Mutating an antibody Fv against an archaeal KEOPS subunit

The target is a subunit of the KEOPS complex from a Candidatus Bathyarchaeota archaeon, possibly just one domain of the protein. The site spans a set of strands, a loop and part of a helix. Nothing here is measured in a lab: the structures and the effects of mutations are all computed.

Target sequence: MKAEIKIFYKNENHAEAIAKALQPDNFSTPPKIKVKTINVKNIVVSKVECKKKIESFIETIDDLLRCLQVAENILKKL

Starting Fv, heavy and light chains: VH: EVQLVESGGGLVQPGGSLRLSCAASEFLVSNYEMSWVRQAPGKGLEWVSVIDDGGNIYYADSVKGRFTISRDNSKNTLYLQMNSLRAEDTGVYYCARENRPIIIYWGQGTLVTVSS VL: DIQMTQSPSSLSASVGDRVTITCQASQDVDDYVNWYQQKPGKAPKLLIFDAKILETGVPSRFSASGSGTDFTFTISSLQPEDIATYYCHQGYSYVQTFGQGTRLEIK

This is the structural model for those sequences.
């Protein structure tokens, strides 16, 4: 199972801050799930891959989106 | 804006040594994956080496044992020490910043000529 | 090392033509393929990353696709400013490699 999330931000500093917030070390990643988040200029790309457990896959995506929401709310206040 | 400025290129005899420098601005070299890519005259791009933000280092087979990538975080500078130079090392050397596996920012390049 | 075999090595086309460049990896590289443009006397410039994603500010006439071993780069309507050499690149392995390049000229 694979998911790809692509988000466009207003500038590179914004995208980089979001990409840092979405690093796997900043939220729980279940065993055998791969999460990779990068930015290229103003574009954030998150990739999630899991071979077995659909429930763990969905939970990881939910956690990623929750981290994204928190990070975006912080940047909105700036 | 992000800038990479290479220096230290020049003419050197086979078997000689050169040290290339890459001064970075608007970011800290310690926080990013930094690489060297070269291009022989009239030829294609050849990846040379990378140092990642954790300090792990990788080389192309063609330079392994002869070239050393390093950085000096206090000077915000990336280096390429080139020893035992050969004619086939002639080319333009680009400093680059990656977000692995993607090379995003490139310097202007510095020319290295290895000739008798 | 993973070899990237790029085709053609040179290409001549007219303004407005559709241009297609292919790149074949010697092993599966997933979507870790990037496309670079290099104009004469200049440093390379990233156009497309992760096989299909346009970098910021790249015109929509540029596109790319592929996964695994076979990758395609397309200019839908060639413009005079597109004169350059184009490179595919794999970042799948720690030892990165470029294709040999495609030199594009305008008739």
């Amino acid at each position: 199972m694979k998911a790809e999330i692509k988000i466009f931000y207003k500038n590179e500093n914004h995208a980089e801050a979001i990409a840092k917030a979405l690093q796997p070390d900043n939220f729980s990643t279940p065993p055998k799930i791969k999460v990779k988040t990068i930015n290229v200029k103003n574009i954030v790309v998150s990739k999630v891959e899991c071979k077995k457990k659909i429930e763990s896959f969905i939970e990881t995506i939910d956690d990623l989106l929750r981290c994204l929401q928190v990070a975006e709310n912080i940047l909105k206040k700036l | 804006e992000v800038q990479l400025v290479e220096s230290g290129g020049g003419l050197v005899q086979p078997g000689g040594s050169l040290r290339l420098s890459c001064a970075a601005s608007e970011f800290l070299v310690s926080n990013y994956e930094m690489s060297w890519v070269r291009q022989a005259p009239g030829k294609g791009l050849e990846w040379v080496s990378v140092i990642d933000d954790g300090g792990n280092i990788y080389y192309a087979d063609s330079v392994k044992g002869r070239f050393t990538i390093s950085r000096d975080n206090s000077k915000n500078t990336l280096y390429l020490q080139m020893n035992s130079l050969r004619a086939e090392d002639t080319g333009v050397y680009y400093c680059a910043r990656e977000n692995r596996p993607i090379i995003i920012y490139w310097g202007q390049g510095t020319l290295v000529t290895v000739s008798s | 090392d993973i070899q990237m075999t790029q085709s053609p090595s040179s290409l001549s086309a007219s303004v407005g033509d559709r241009v297609t460049i292919t790149c074949q990896a010697s092993q599966d590289v997933d979507d870790y393929v990037n496309w670079y443009q290099q104009k004469p006397g200049k440093a390379p410039k990233l156009l497309i990353f992760d096989a299909k994603i346009l970098e910021t500010g790249v015109p929509s006439r540029f596109s790319a696709s592929g996964s695994g071993t076979d990758f395609t780069f397309t200019i839908s309507s060639l413009q005079p400013e597109d004169i350059a050499t184009y490179y595919c690149h794999q970042g799948y392995s720690y030892v990165q490699t470029f294709g040999q390049g495609t030199r594009l000229e305008i008739k």

Numbering is sequential along each chain. Binder residues are labelled heavy or light, and each mutant is compared with the parent, the best design so far.

The first mutant is heavy Y32H, which is predicted to bind about as strongly as the parent. Heavy Tyr32, in CDR-H1, hydrogen bonds to Glu16 on the target helix and rests against it. Histidine keeps the bond without the packing, while heavy Ile102 gains contact with target Val40. A smaller hydrogen-bonding ring seems adequate here, but offers no advantage, so tyrosine stays.

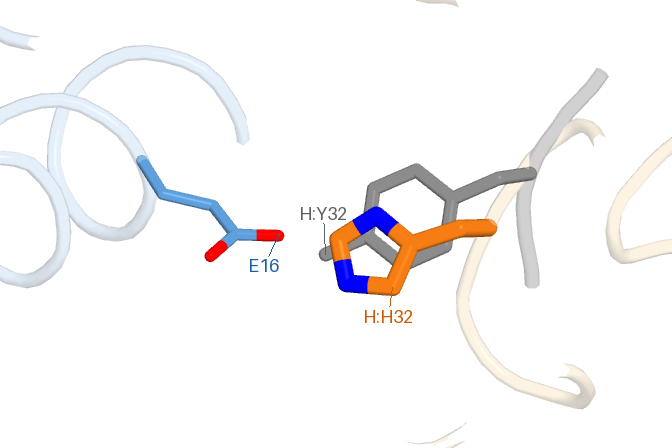
Heavy Y32H beside target Glu16, with the old side chain gray, the new one orange and target residues blue. Each close-up shows one of several predicted models, with close polar atoms joined by dashes; the text counts only contacts that most of the models share.

Per the model, light Y32Q probably boosts affinity for the target. Light Tyr32, in CDR-L1, only grazes target Lys36, and glutamine grazes both Lys36 and Lys47. A flexible polar side chain may sit more comfortably near these lysines than a bulky ring, though such faint contacts do not really explain the gain. This mutant becomes the parent.

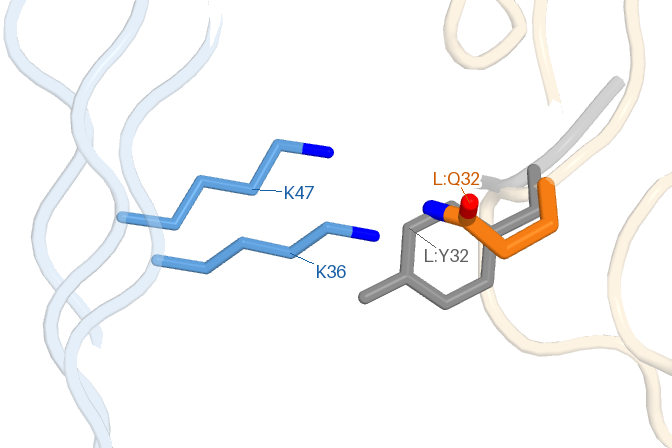
Light Y32Q with target Lys36 and Lys47.

With light K52H in place, predicted binding rises. Light Lys52, in CDR-L2, forms a salt bridge with Glu4 on a target strand, and histidine replaces it with a hydrogen bond. Giving up a charge pair need not be costly: histidine has less flexibility to lose on binding, and a mostly neutral ring may better suit a surface that also carries lysines. The mutation joins light Y32Q in the parent.

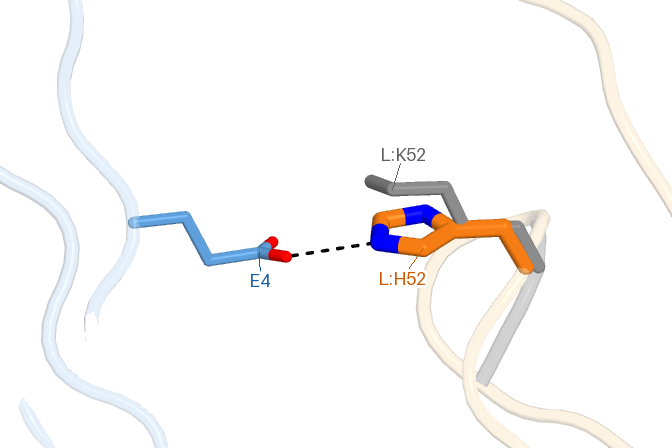
Light K52H with target Glu4.

Heavy R100Q, when compared with the parent, produces equivalent binding in the model. Heavy Arg100, in CDR-H3, just brushes target Lys36, and glutamine has no lasting contact with the target. Removing a positive charge near a lysine might seem helpful, but the two are probably too loosely associated for it to matter. Arginine stays.

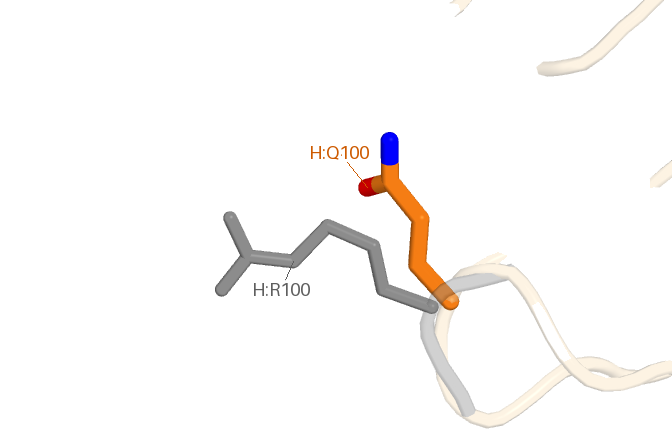
Heavy R100Q, with no target residue close enough to be drawn.

As for predicted binding, the light Y94N mutant is unchanged. Neither tyrosine nor asparagine at this CDR-L3 position holds a contact with the target. Elsewhere, heavy Asn99 loses its hydrogen bond to the side chain of target Asn39, at no evident cost. The mutation is not carried forward.

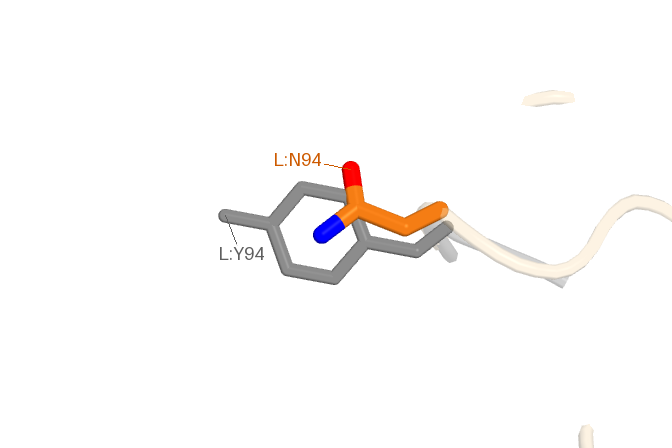
Light Y94N, with no target residue near enough to show.

Next comes heavy I104L, which is expected to bind more weakly than the parent. Heavy Ile104, in CDR-H3, lies against target Val40 and Lys41, and so does leucine. However, heavy Asn99 loses its bond to the Asn39 side chain, and the contact that heavy Ile102 makes with Val40 in the parent disappears. Leucine branches one carbon farther from the backbone, which may shift the surrounding loop. Isoleucine is retained.

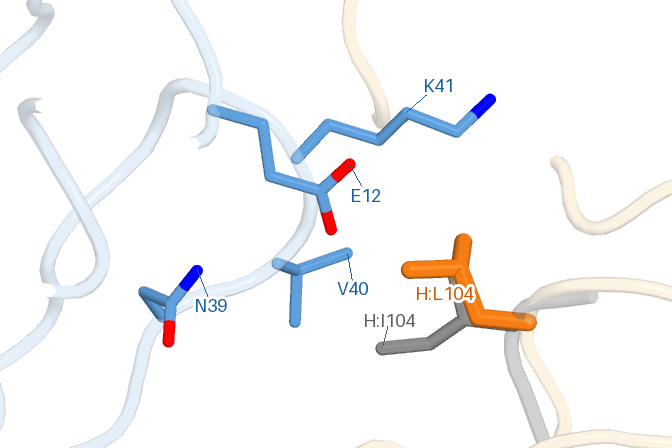
Heavy I104L among target Glu12, Asn39, Val40 and Lys41.

According to the model, heavy N99W probably lowers affinity by a large margin. Heavy Asn99, in CDR-H3, hydrogen bonds to both the backbone and the side chain of target Asn39. Tryptophan gives up these bonds and leans on target Gln23 and Ile38 instead. Since the side-chain bond is dispensable in light Y94N, the likelier causes are the lost backbone bond and the bulk of the new ring. The mutant is dropped.

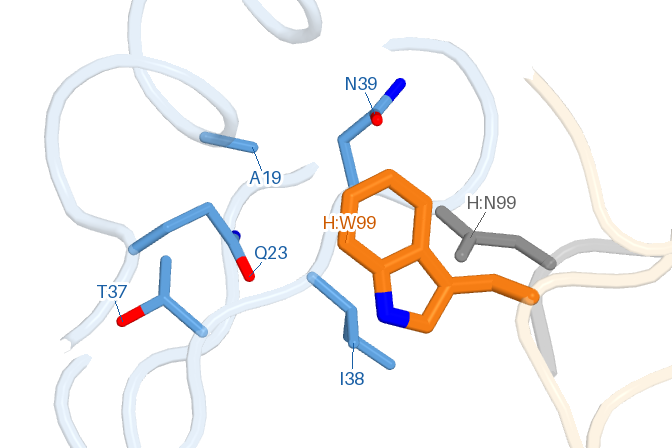
Heavy N99W with target Ala19, Gln23, Thr37, Ile38 and Asn39.

With heavy I104V in place, computed binding stays level. Valine keeps isoleucine's packing against target Val40 and Lys41, although the bond from heavy Asn99 to the Asn39 side chain again disappears. Valine and isoleucine both branch at the beta carbon and leucine does not, which suggests that shape matters more than size here. The parent keeps isoleucine.

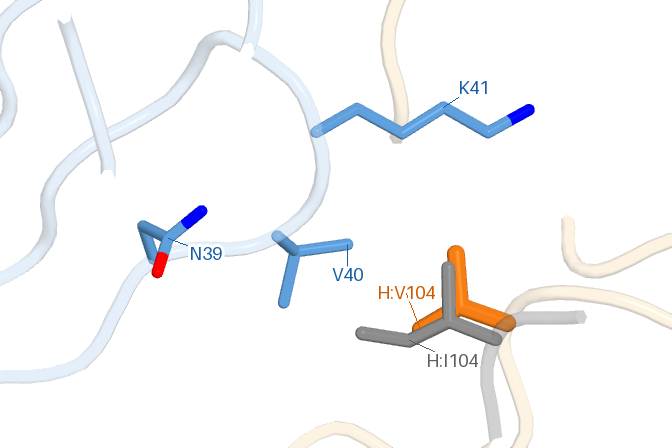
Heavy I104V with target Asn39, Val40 and Lys41.

Relative to the parent, heavy Y105V produces much looser predicted binding. Heavy Tyr105, in CDR-H3, hydrogen bonds to target Glu12 and packs against both Glu12 and Lys41, linking the helix to the loop. Valine makes no persistent contact with the target. It has no hydroxyl and is apparently too short to span the gap, so tyrosine remains.

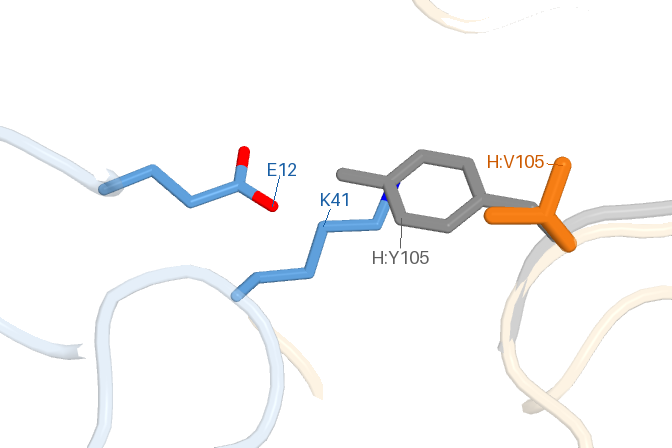
Heavy Y105V with target Glu12 and Lys41.

In terms of modelled binding, the heavy R97H mutant is impaired. Heavy Arg97, at the base of CDR-H3, forms a salt bridge with target Glu12, whereas histidine loses touch with the target. Heavy Asn99 picks up packing on target Ile38, and heavy Ile102 comes off Val40. Glu12 seems to need the reach and charge of arginine, which is kept.

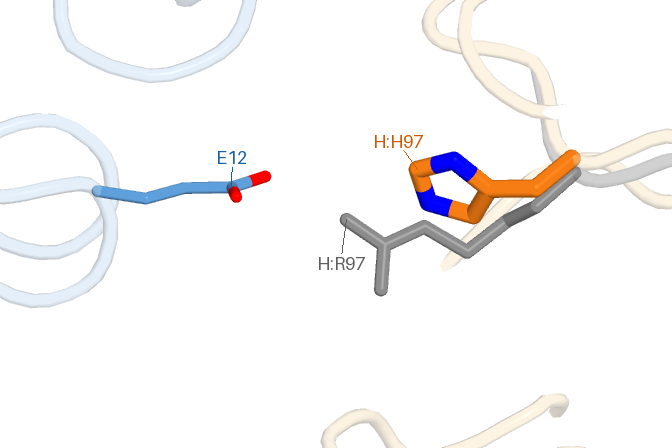
Heavy R97H with target Glu12.

Light T56L is evaluated next, and is predicted to bind less strongly than the parent. Light Thr56, in CDR-L2, both hydrogen bonds to and packs against Asn42 in the target loop. Leucine preserves the packing, but its side chain cannot hydrogen bond. The hydroxyl therefore looks like the useful feature beside this polar residue, and threonine stays.

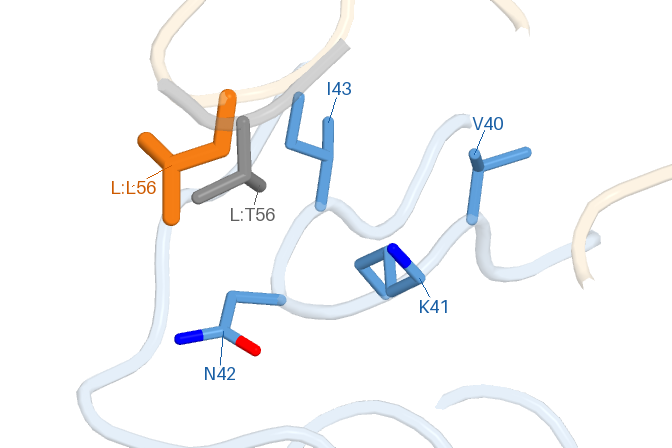
Light T56L with target Val40, Lys41, Asn42 and Ile43.

The model indicates that heavy Y105N probably lowers affinity. Tyrosine's hydrogen bond to target Glu12 and its packing on Glu12 and Lys41 give way to a glancing contact with Lys41, and heavy Ile102 leaves target Val40. Asparagine is polar but short, so together with valine it suggests that this position needs the length and broad face of the ring. The parent is unchanged.

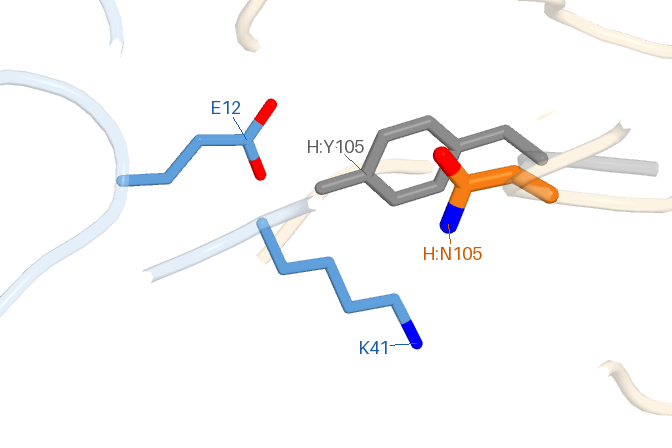
Heavy Y105N with target Glu12 and Lys41.

With light H52Y in place, predicted binding falls sharply. Light His52 hydrogen bonds to target Glu4, while tyrosine loses that bond and settles against target Lys47. An unfavorable approach between the negative charges of light Asp31 and Glu4 also disappears, but this does not rescue the mutant. The larger ring may fit this spot poorly, and histidine is kept.

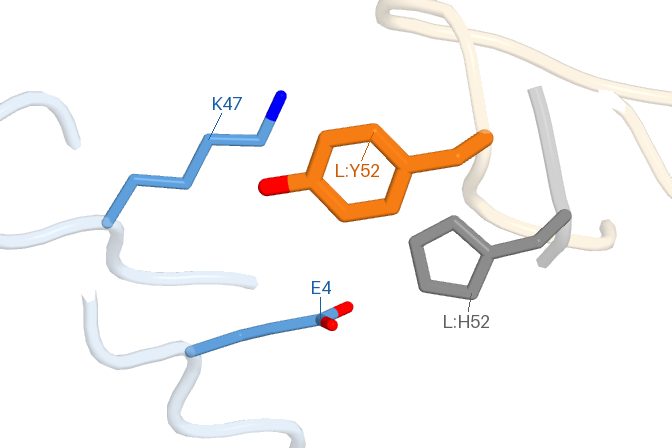
Light H52Y with target Glu4 and Lys47.

Heavy I102M, set against the parent, produces far looser binding in the prediction. Isoleucine and methionine at this CDR-H3 position both pack against target Val40, so the contacts do not explain the drop. One possibility is that the stiff, branched isoleucine supports the loop's shape better than a flexible methionine. The mutation is discarded.

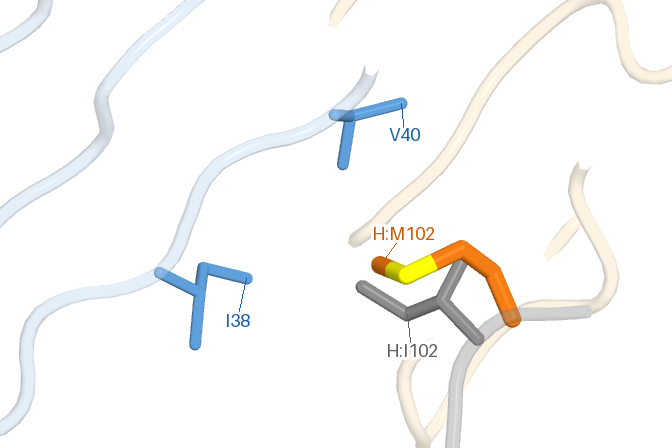
Heavy I102M with target Ile38 and Val40.

As for computed binding, the light E55L mutant is improved. Light Glu55, in CDR-L2, forms a salt bridge with target Lys41. Leucine gives this up and only lightly touches target Val40, Lys41 and Ile43. Packing of heavy Ile102 on Val40 and of light Asp50 on target Lys47 is also lost, so the contacts alone do not account for the gain. Plausibly, placing a charge beside the hydrophobic Val40 and Ile43 costs more in shed water than the salt bridge repays. The parent is now light Y32Q/K52H/E55L.

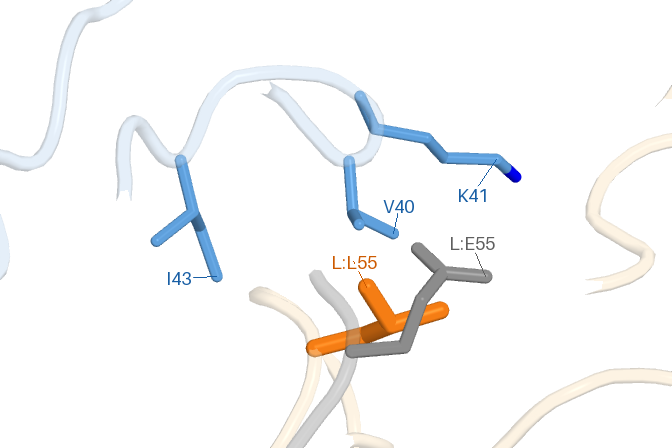
Light E55L with target Val40, Lys41 and Ile43.

Light H52Y is evaluated again on this new parent, and is predicted to bind more weakly than it. This time tyrosine keeps the hydrogen bond that histidine makes to target Glu4, and packs against Glu4 too. Keeping the bond may be why the loss is smaller than before, but the contacts do not explain why there is a loss at all. Histidine's compact shape may simply fit better, and it stays.

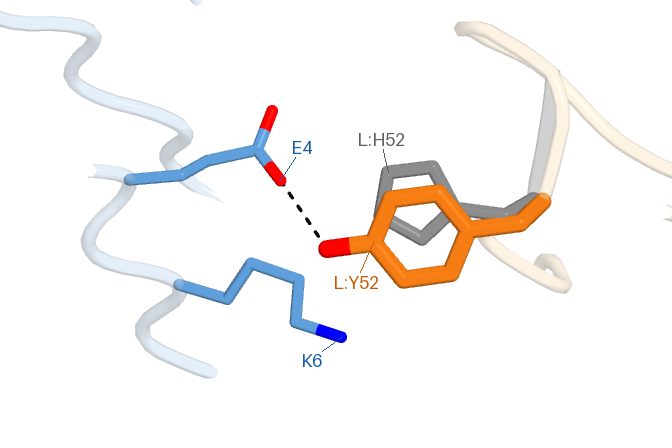
Light H52Y with target Glu4 and Lys6.

The best design overall is light Y32Q/K52H/E55L, with the heavy chain unaltered. It is predicted to bind far better than the starting Fv, and its modelled interface is moderately confident.

Final sequences: VH: EVQLVESGGGLVQPGGSLRLSCAASEFLVSNYEMSWVRQAPGKGLEWVSVIDDGGNIYYADSVKGRFTISRDNSKNTLYLQMNSLRAEDTGVYYCARENRPIIIYWGQGTLVTVSS VL: DIQMTQSPSSLSASVGDRVTITCQASQDVDDQVNWYQQKPGKAPKLLIFDAHILLTGVPSRFSASGSGTDFTFTISSLQPEDIATYYCHQGYSYVQTFGQGTRLEIK

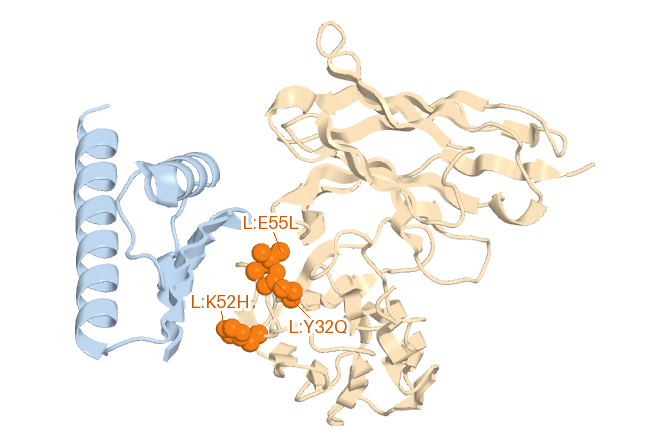
The whole final complex, with the target pale blue, the binder pale orange and side chains that differ from the start as orange spheres.

On the heavy chain, the predictions favor long side chains that reach target Glu12: the positively charged Arg97 and the aromatic Tyr105, which also packs on target Lys41. They favor a small polar Asn99 bonded to the backbone of target Asn39, and beta-branched hydrophobic residues near target Val40, with isoleucine at heavy 102 and isoleucine or valine at heavy 104. At heavy 32, either tyrosine or histidine serves target Glu16.

On the light chain, they favor histidine at 52 facing target Glu4, a hydroxyl at 56 for target Asn42, leucine over glutamate at 55, and glutamine over tyrosine at 32. In the final model, light Phe49 covers target Val40, Ile43 and Val45, and light Ile53 rests on target Lys6 and Val45. Light Asp30 pairs with target Lys2, and light Asp31 and Asp50 with target Lys47. These hydrophobic and acidic positions are not mutated here, so their importance is inferred from structure alone.

The predictions argue against shortening heavy 97 or 105, a bulky ring at heavy 99, methionine at heavy 102, leucine at heavy 104 or light 56, and tyrosine at light 52. The mutations at heavy 100 and light 94, which have little or no contact with the target, bring no benefit. Salt bridges need judging one by one: the model favors keeping the one to target Glu12, yet prefers designs that trade away those to Glu4 and Lys41.